Nanobody designs against a DUF3499 family protein

Target, a DUF3499 family protein from Microbacterium: MRDRLCSKVGCAREATSTLTFDYGDQMAALGPLGRTGDPHAHDLCAIHTERMSVPKGWVVVRHETLRV

Starting nanobody, numbered sequentially along the chain: QVQLVESGGGLVQPGGSLRLSCAASGFTFSYSDMAWFRQAPGKEREGVSWLSSISGGTTYVDSVKDRFTISRHNANNTVYLQMNMLKPEDTAIYYCAAAVFPEDDDGYSFDFYWGQGTQVTVSS

The two are predicted to dock like this:
């Protein structure tokens, strides 16, 4: 029963999403909360998931909702 | 303002070692993810190693696992890539990179910066 917290400095909200990066392809993916133990995943609460942005030239796949 | 300057590349024989350095400035080093990438001629740029500022964890692409070690020295804002047991397929331009997350931003944004690259050539 360990809640995963948002990675934003100073945020104490529970994470709802996992942000992962493919720096080689300049791609970021937002998806459902991923498995623990990925040292490079950034976990984000709903607020910071909504407010996430990527640099110019990056591709982001973001899904605010759905799992098929 | 943000600068990443690589050094330590060169020509080395197979089985040899090199240590790359990346001097970083212009951002809060402790809040940034650092990475090394490489690009061989005619190939896509690929990630080599990552160092997470959030967890302190390190990750490596499988082809360099147990041969390369990423580390950092916070006192001098420098990231290192120790490369041992070098093979000809490690020949590439090696780039330092940083994902910089502003601490006092209300959102979750980042800027991504590349160094200029340093050539590593592994040939007998």
């Amino acid at each position: 029963m360990r809640d995963r917290l948002c990675s934003k400095v100073g945020c104490a909200r529970e994470a709802t999403s996992t942000l992962t990066f493919d720096y080689g392809d300049q791609m970021a993916a937002l998806g459902p909360l991923g498995r623990t133990g990925d040292p490079h995943a950034h976990d984000l609460c709903a607020i910071h998931t909504e407010r996430m942005s990527v640099p110019k030239g990056w591709v982001v796949v973001r899904h605010e909702t759905l799992r098929v | 303002q943000v600068q990443l300057v690589e050094s330590g590349g060169g020509l080395v024989q197979p089985g040899g070692s090199l240590r790359l350095s990346c001097a970083a400035s212009g951002f809060t080093f402790s809040y940034s993810d650092m990475a090394w990438f490489r690009q061989a001629p005619g190939k896509e740029r690929e990630g080599v190693s990552w160092l997470s500022s959030i967890s302190g964890g390190t990750t490596y692409v499988d082809s360099v696992k147990d041969r390369f070690t990423i580390s950092r020295h916070n006192a001098n804002n420098t990231v290192y890539l120790q490369m041992n047991m070098l093979k000809p397929e490690d020949t590439a331009i090696y780039y330092c990179a940083a994902a910089v997350f502003p601490e006092d931003d209300d959102g979750y944004s980042f800027d991504f910066y590349w160094g200029q690259g340093t050539q590593v050539t592994v040939s007998s």

Every structure and outcome here reflects a prediction about the interface, and none was measured.

Design 1. The model suggested that Y to T at position 108, with D to T at 111, left affinity lower than before. In CDR3, Y108 had lain against target S7, K8, L19, H42, L44 and M52, hydrogen bonding to H42 and, backbone to backbone, to R51 and S53. D111 had only grazed target P55. The mutant could not be placed reliably, perhaps because threonine cannot fill a tyrosine's space. The starting sequence remained the reference.

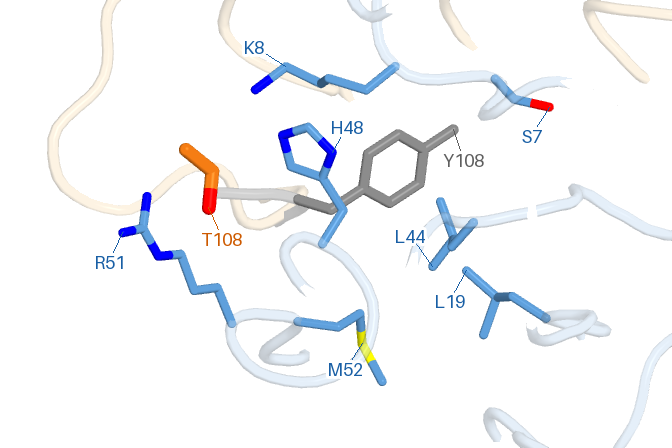
Y to T at 108, with the old side chain gray, the new one orange, and target residues including K8, L19, L44 and M52 blue. Here and below, any dashes link polar atoms that lie close in one sampled model; some don't hold up in repeat predictions, and the text doesn't count them.

Design 2. What S to F at position 55 and F to H at 110 did to predicted binding was weaken it. S55 in CDR2 had hydrogen bonded to the backbone of target P39, and F110 in CDR3 had covered target F21, V54, P55 and W58. No dependable arrangement emerged. Losing the hydroxyl or putting a polar ring on that hydrophobic patch could each have been costly. Neither mutation was kept.

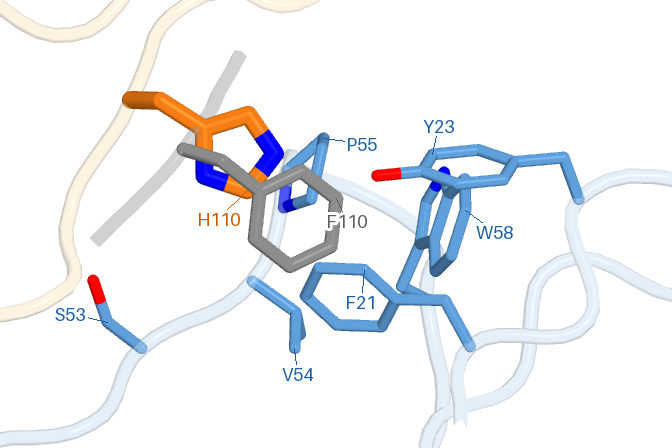
F to H at 110, with target F21, V54, P55 and W58.

Design 3. Note on D to G at position 33 with F to W at 110: predicted affinity was much weaker. Glycine removed the CDR1 side chain that had hydrogen bonded to target H42, while tryptophan may have been too large for the patch under F110. The binder's position was uncertain, so neither idea could be checked. The reference stood.

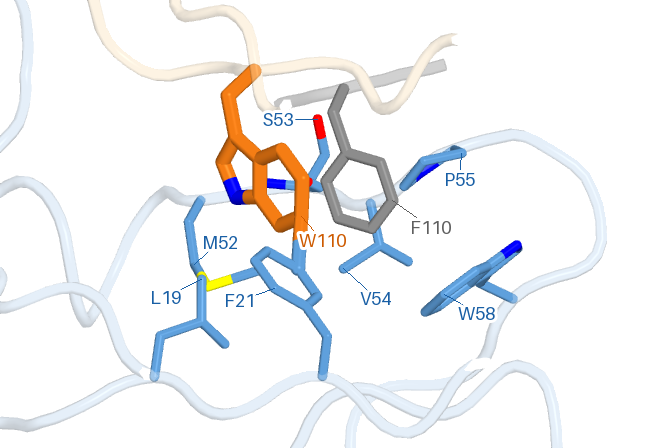
F to W at 110, with target F21, V54, P55 and W58.

Design 4. With D to N at position 33 and F to S at 110, the modelled association seemed to deteriorate sharply. Asparagine kept the shape of D33 without its charge, and serine offered little to cover target F21 and W58. No trustworthy complex was available to distinguish these effects, and both mutations were dropped.

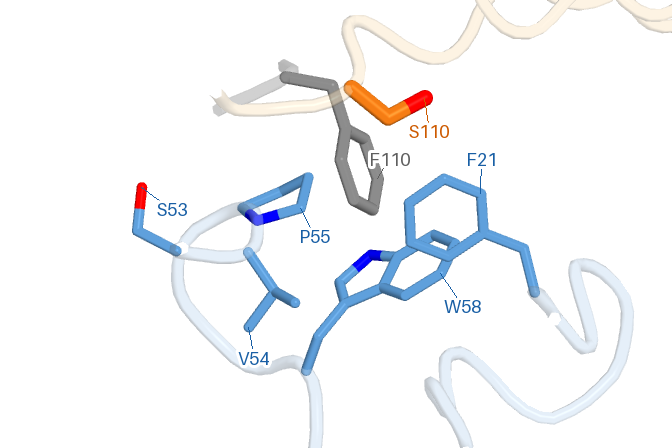
F to S at 110, with target F21, V54, P55 and W58.

Design 5. For the variant with G to A at position 57 and G to S at 107, predicted affinity stayed about level with the reference. A57 in CDR2 rested against target P39, which glycine had only brushed, and S107 in CDR3 kept the backbone hydrogen bond to target K8. Binder D33 gained a hydrogen bond to target Y23 and binder D105 a salt bridge to K8, while Y108 lost touch with target S7. These changes brought no clear benefit, and the reference was unchanged.

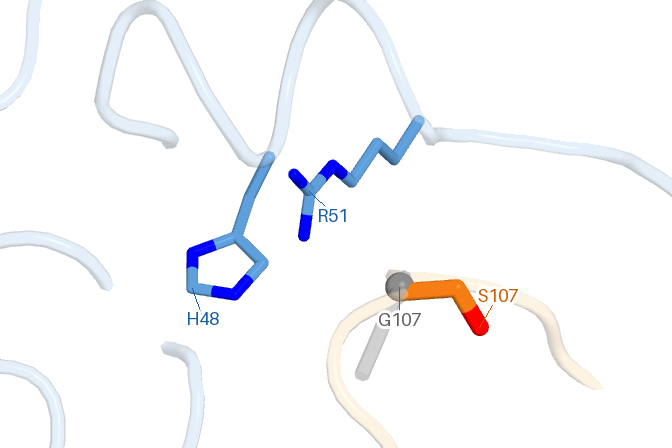
G to S at 107, with target H48 and R51.

Design 6. The model suggested that L to N at position 51, with F to V at 110, left affinity roughly where it was. Neither residue at 51, in CDR2, made lasting contact. V110 still met target F21 and V54, gave up P55 and W58, and formed a backbone hydrogen bond with S53. Binder D105 again paired with target K8. A smaller hydrophobic residue therefore appeared tolerable at 110, though the pair was not adopted.

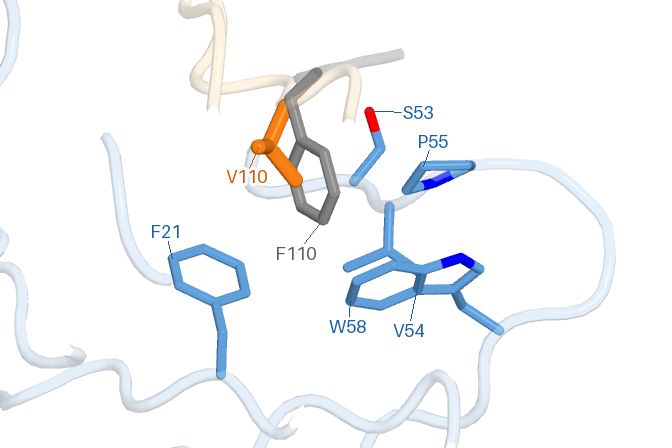
F to V at 110, with target F21, S53, V54, P55 and W58.

Design 7. What D to Q at position 33, G to T at 57, D to P at 105 and S to K at 109 did to computed binding was weaken it. D33 had bonded to target H42, and the backbone of D105 to target K8. G57 and S109 had only skimmed target P39 and S53, respectively. Glutamine's extra length or proline's constrained backbone might have disturbed those bonds, but the complex was too uncertain to tell. All were discarded.

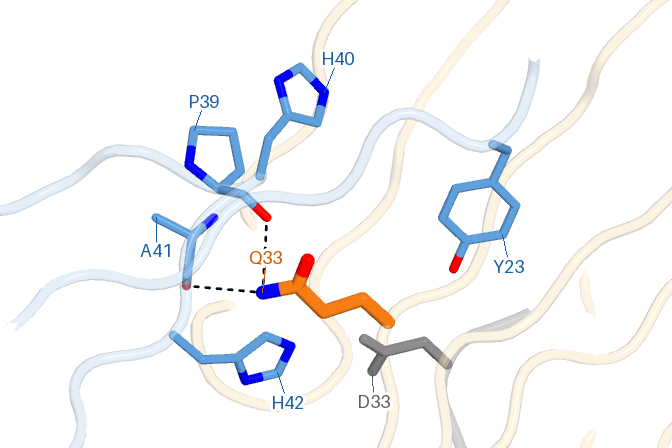
D to Q at 33, with target Y23, H40 and H42.

Design 8. Note on D to G at position 33 with F to G at 112: predicted affinity dropped steeply. F112 in CDR3 had lain against target Y23 and W58, so the mutations stripped away both a hydrophobic contact and the side chain bonded to target H42. Either loss could explain why the model found no convincing placement. The reference stayed.

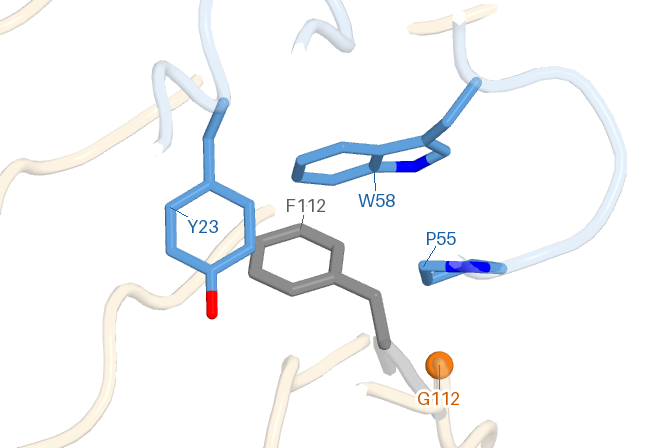
F to G at 112, with target Y23, P55 and W58.

Design 9. With G to S at position 57 and G to Q at 107, the predicted association seemed to hold. S57 remained at the fringe of target P39. Q107 kept the backbone bond to target K8 and added contact with R51, but neighbouring Y108 lost its packing with target S7 and H42 and its backbone bond to R51. The gain and losses may have cancelled, and the mutations were not retained.

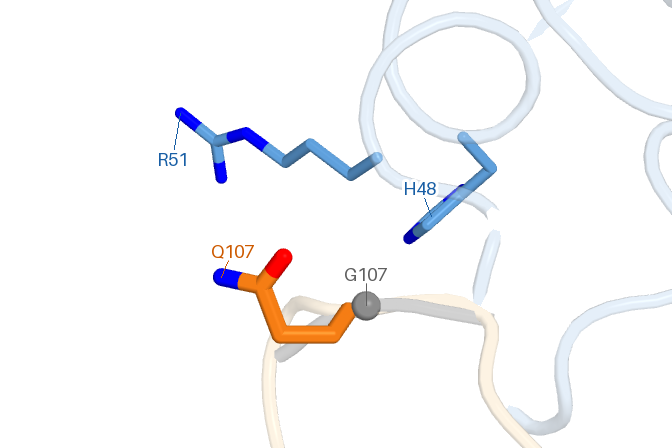
G to Q at 107, with target H48 and R51.

Design 10. For the variant with S to G at position 52, P to L at 102, D to S at 106 and F to H at 110, predicted affinity fell relative to the reference. Binder S52 had hydrogen bonded to the backbone of target P39, P102 had grazed target K8, and the backbone of D106 had bonded to target R51. The model could not settle on a complex. Histidine on the hydrophobic patch was again a suspect, although never tested alone. Nothing was carried forward.

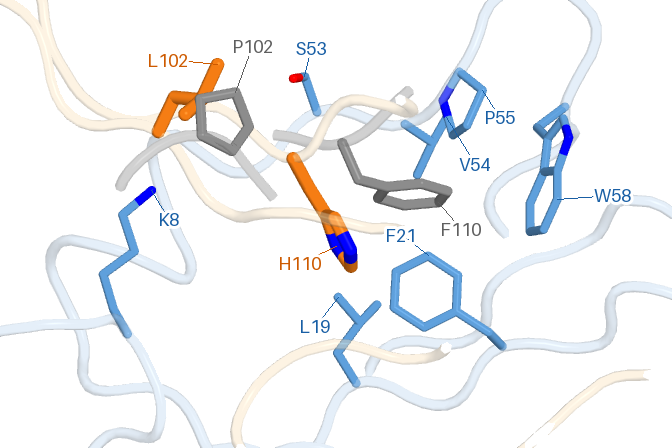
F to H at 110 and P to L at 102, with target K8, F21, V54 and W58.

Design 11. The model suggested that A to M at position 99, with F to L at 112, left affinity higher than before. In CDR3, A99 had reached only target Y23, whereas M99 also reached F21 and W58. L112 preserved the contacts with Y23 and W58, and binder W50 lost contact with target H40. A longer chain at 99 and a smaller one at 112 may together have fitted this aromatic cluster more snugly. This design became the reference.

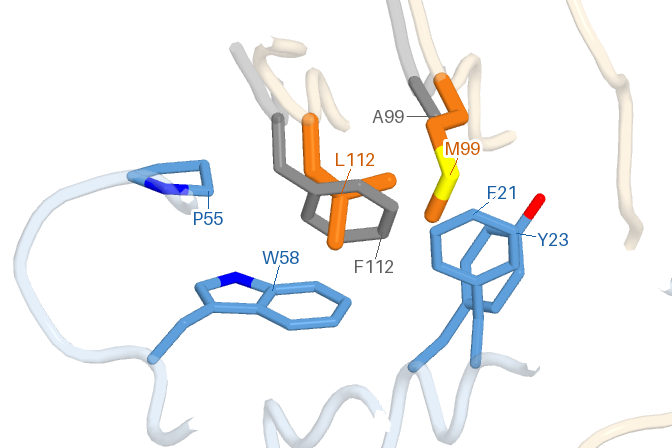
A to M at 99 and F to L at 112, with target F21, Y23 and W58.

Design 12. What P to S at position 102 and D to H at 106 did to predicted binding was strengthen it. S102 made a backbone hydrogen bond to target K8, which proline had scarcely met. H106 gave up the aspartate's salt bridge and backbone bond to target R51, only brushing H48 and R51. Relieving the proline constraint may have outweighed that loss, though the mutations were not separated. Both entered the reference.

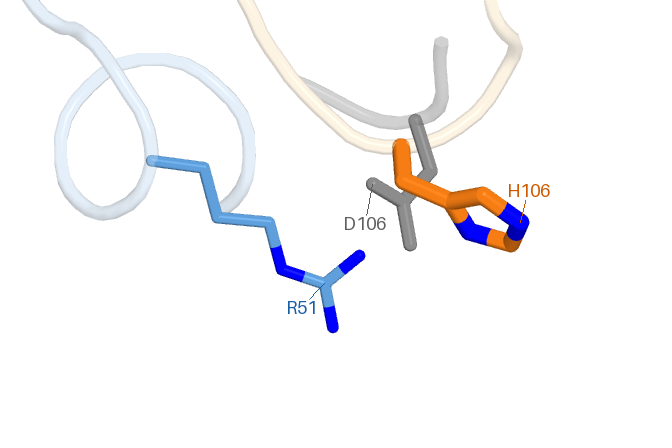
D to H at 106, with target R51.

Design 13. Note on S to A at position 32 with I to V at 54: predicted affinity was essentially unchanged. Position 32 in CDR1 had no steady partner before or after. Binder V54 in CDR2 kept isoleucine's contact with target H42 and added S7, while W50 regained target H40. Isoleucine's extra carbon seemed dispensable. Design 12 remained the reference.

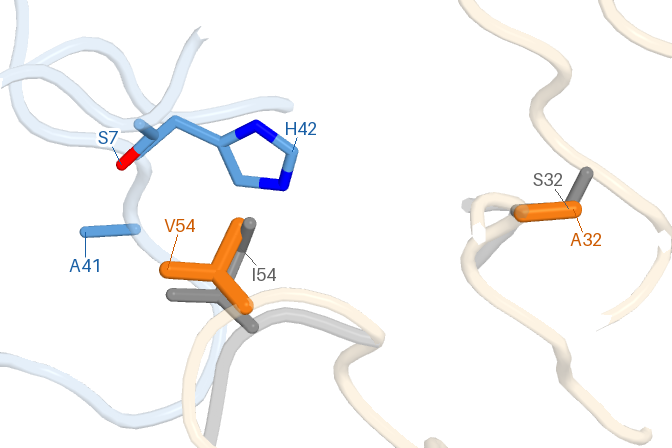
I to V at 54 and S to A at 32, with target S7, A41 and H42.

Design 14. With D to Q at position 33, A to L at 35, S to H at 52 and G to F at 57, the modelled association seemed to deteriorate greatly. Q33 lost the hydrogen bond to target H42, L35 lost alanine's contact with target Y23, and F57 found no stable partner. H52 still met target H40 but no longer bonded to P39. Binder I54, S55 and T59 also lost interactions with target H42, P39 and H40, respectively. The larger side chains probably pushed CDR1 and CDR2 off this loop, and new bonds from binder E103 to target K8 and H48 did not compensate. The design was set aside.

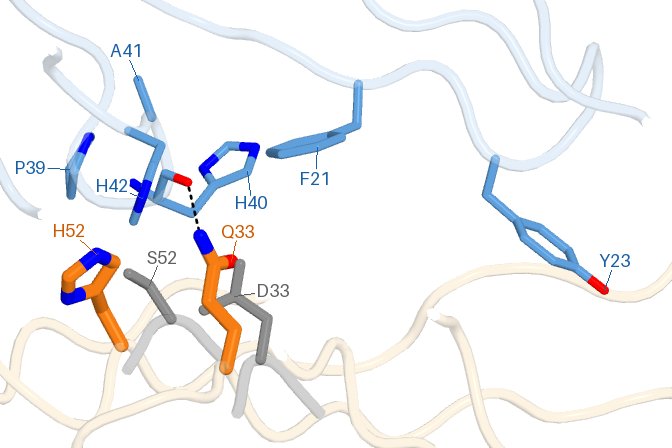
S to H at 52 and D to Q at 33, with target Y23, P39, H40 and H42.

Design 15. For the variant with F to Y at position 101 and D to M at 111, predicted affinity fell far below the reference. F101 had sat against target F21 and H42, but Y101 lay against K8 instead. M111 had less contact with target P55 than aspartate had. Binder G107 lost its bond to K8, and Y108 lost its contact with target L19 and its bond to H42, although D33 and W50 gained contacts with target Y23 and G24, respectively. The added hydroxyl may have displaced the ring and unsettled CDR3. Neither mutation was kept.

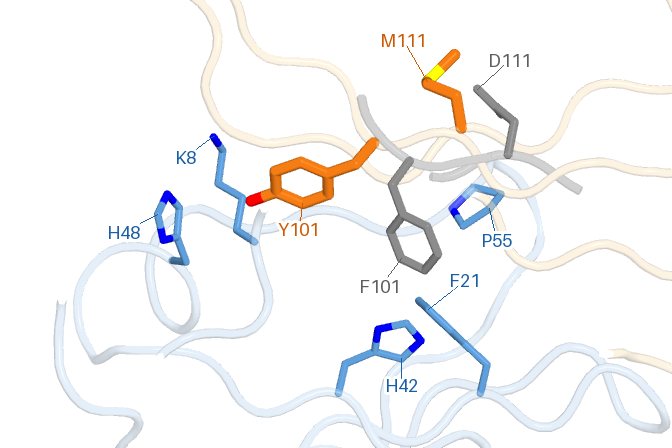
F to Y at 101 and D to M at 111, with target K8, F21, H42 and P55.

Design 16. The model suggested that S to W at position 55, with H to E at 106, left affinity much lower than before. W55 bonded to the backbone of target D38 and A41 instead of P39, and E106 formed a salt bridge with target R51. Binder A35 lost contact with target Y23, and binder S52 with target H40. Tryptophan's bulk may have shifted the binder enough to outweigh the new charge pair. The reference did not change.

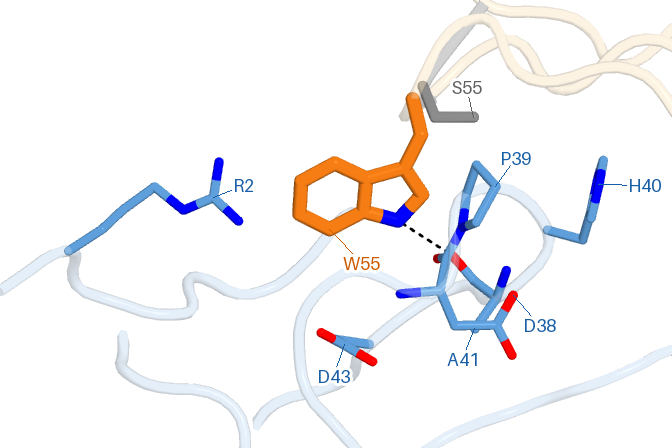
S to W at 55, with target D38, P39, H40 and A41.

Design 17. What M to L at position 34, I to V at 54, M to L at 99 and H to D at 106 did to predicted binding was strengthen it. L34 in CDR1 still only skimmed target Y23, binder V54 stayed against target H42, and L99 kept methionine's contacts with target F21, Y23 and W58. The clearest change was that D106 restored the salt bridge to target R51. That may have helped, as might leucine's lower flexibility at 99, but no mutation was isolated. This became the reference.

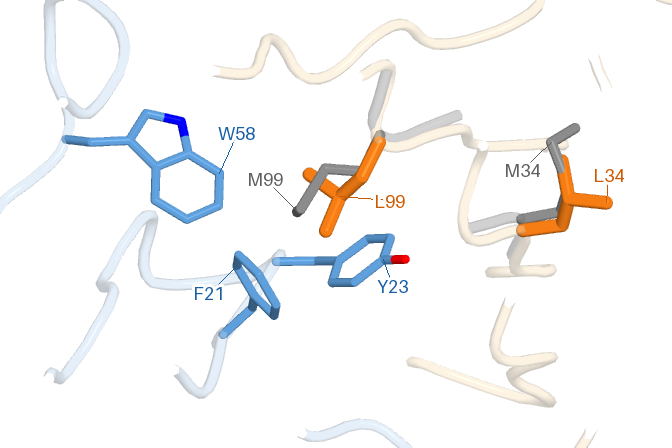
M to L at 99 and at 34, with target F21, Y23 and W58.

Design 18. Note on A to Q at position 97 with G to L at 107: predicted affinity weakened greatly. Q97, at the base of CDR3, still met target Y23, and L107 kept the backbone bond to target K8. However, binder A35, L99 and F101 lost contact with target Y23, W58 and F21, respectively. Binder S102 and D104 gained backbone bonds to K8, and binder V54 reached target S7. Since 107 had tolerated serine and glutamine, crowding by Q97 was a plausible cause, though leucine could not be excluded. Both were rejected.

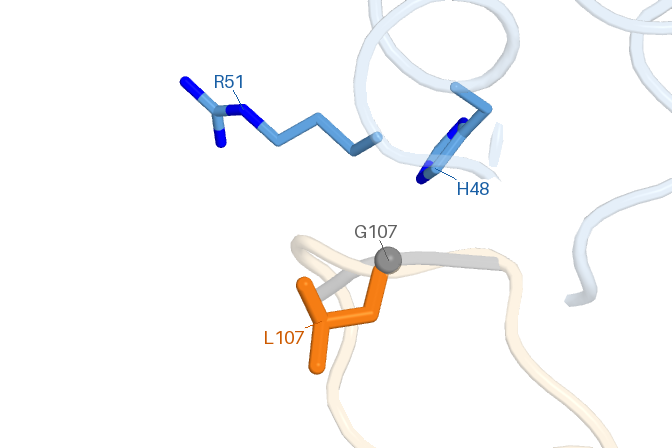
G to L at 107, with target H48 and R51.

Design 17 was the best overall, with predicted binding far better than the start and a moderately confident interface. It carried M to L at 34, I to V at 54, A to L at 99, P to S at 102 and F to L at 112.

Final sequence: QVQLVESGGGLVQPGGSLRLSCAASGFTFSYSDLAWFRQAPGKEREGVSWLSSVSGGTTYVDSVKDRFTISRHNANNTVYLQMNMLKPEDTAIYYCAALVFSEDDDGYSFDLYWGQGTQVTVSS

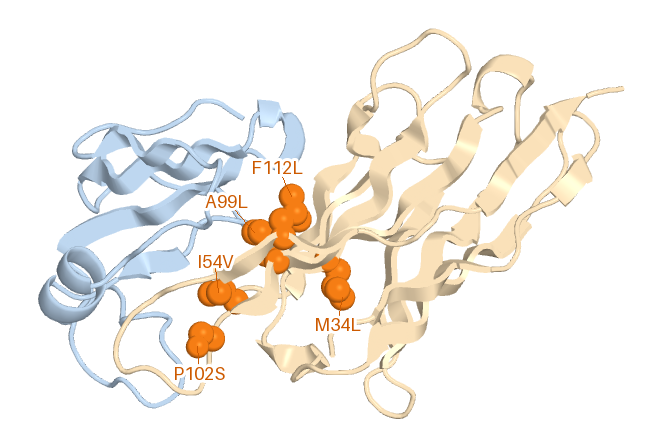
The final complex, with the target pale blue, the binder pale orange, and side chains that differ from the start as orange spheres.

The predictions favored hydrophobic cover for target F21, Y23 and W58. The best design supplied leucine at binder positions 99 and 112 and phenylalanine at 101 and 110, with valine tolerated at 110 in an earlier design. Small alanines at 35 and 97 sat against Y23 alongside binder F37 and W50. Binder Y108 spanned the neighbouring surface, combining broad ring contact with hydrogen bonds.

Around the target stretch from P39 to H42, the predictions favored compact side chains: aspartate at binder position 33, serine at 52 and 55, threonine at 59, and valine or isoleucine at 54. Binder D105 and D106 complemented target K8 and R51, although a salt bridge did not guarantee a predicted gain, and serine at 102 accompanied an improvement.

The predictions argued against replacing binder D33 or Y108, adding bulk at 35, 52, 55 or 97, putting a hydroxyl on F101, using polar residues or tryptophan at 110, and removing the side chain at 112. Every design combined mutations, so these preferences remained inferences about the individual positions.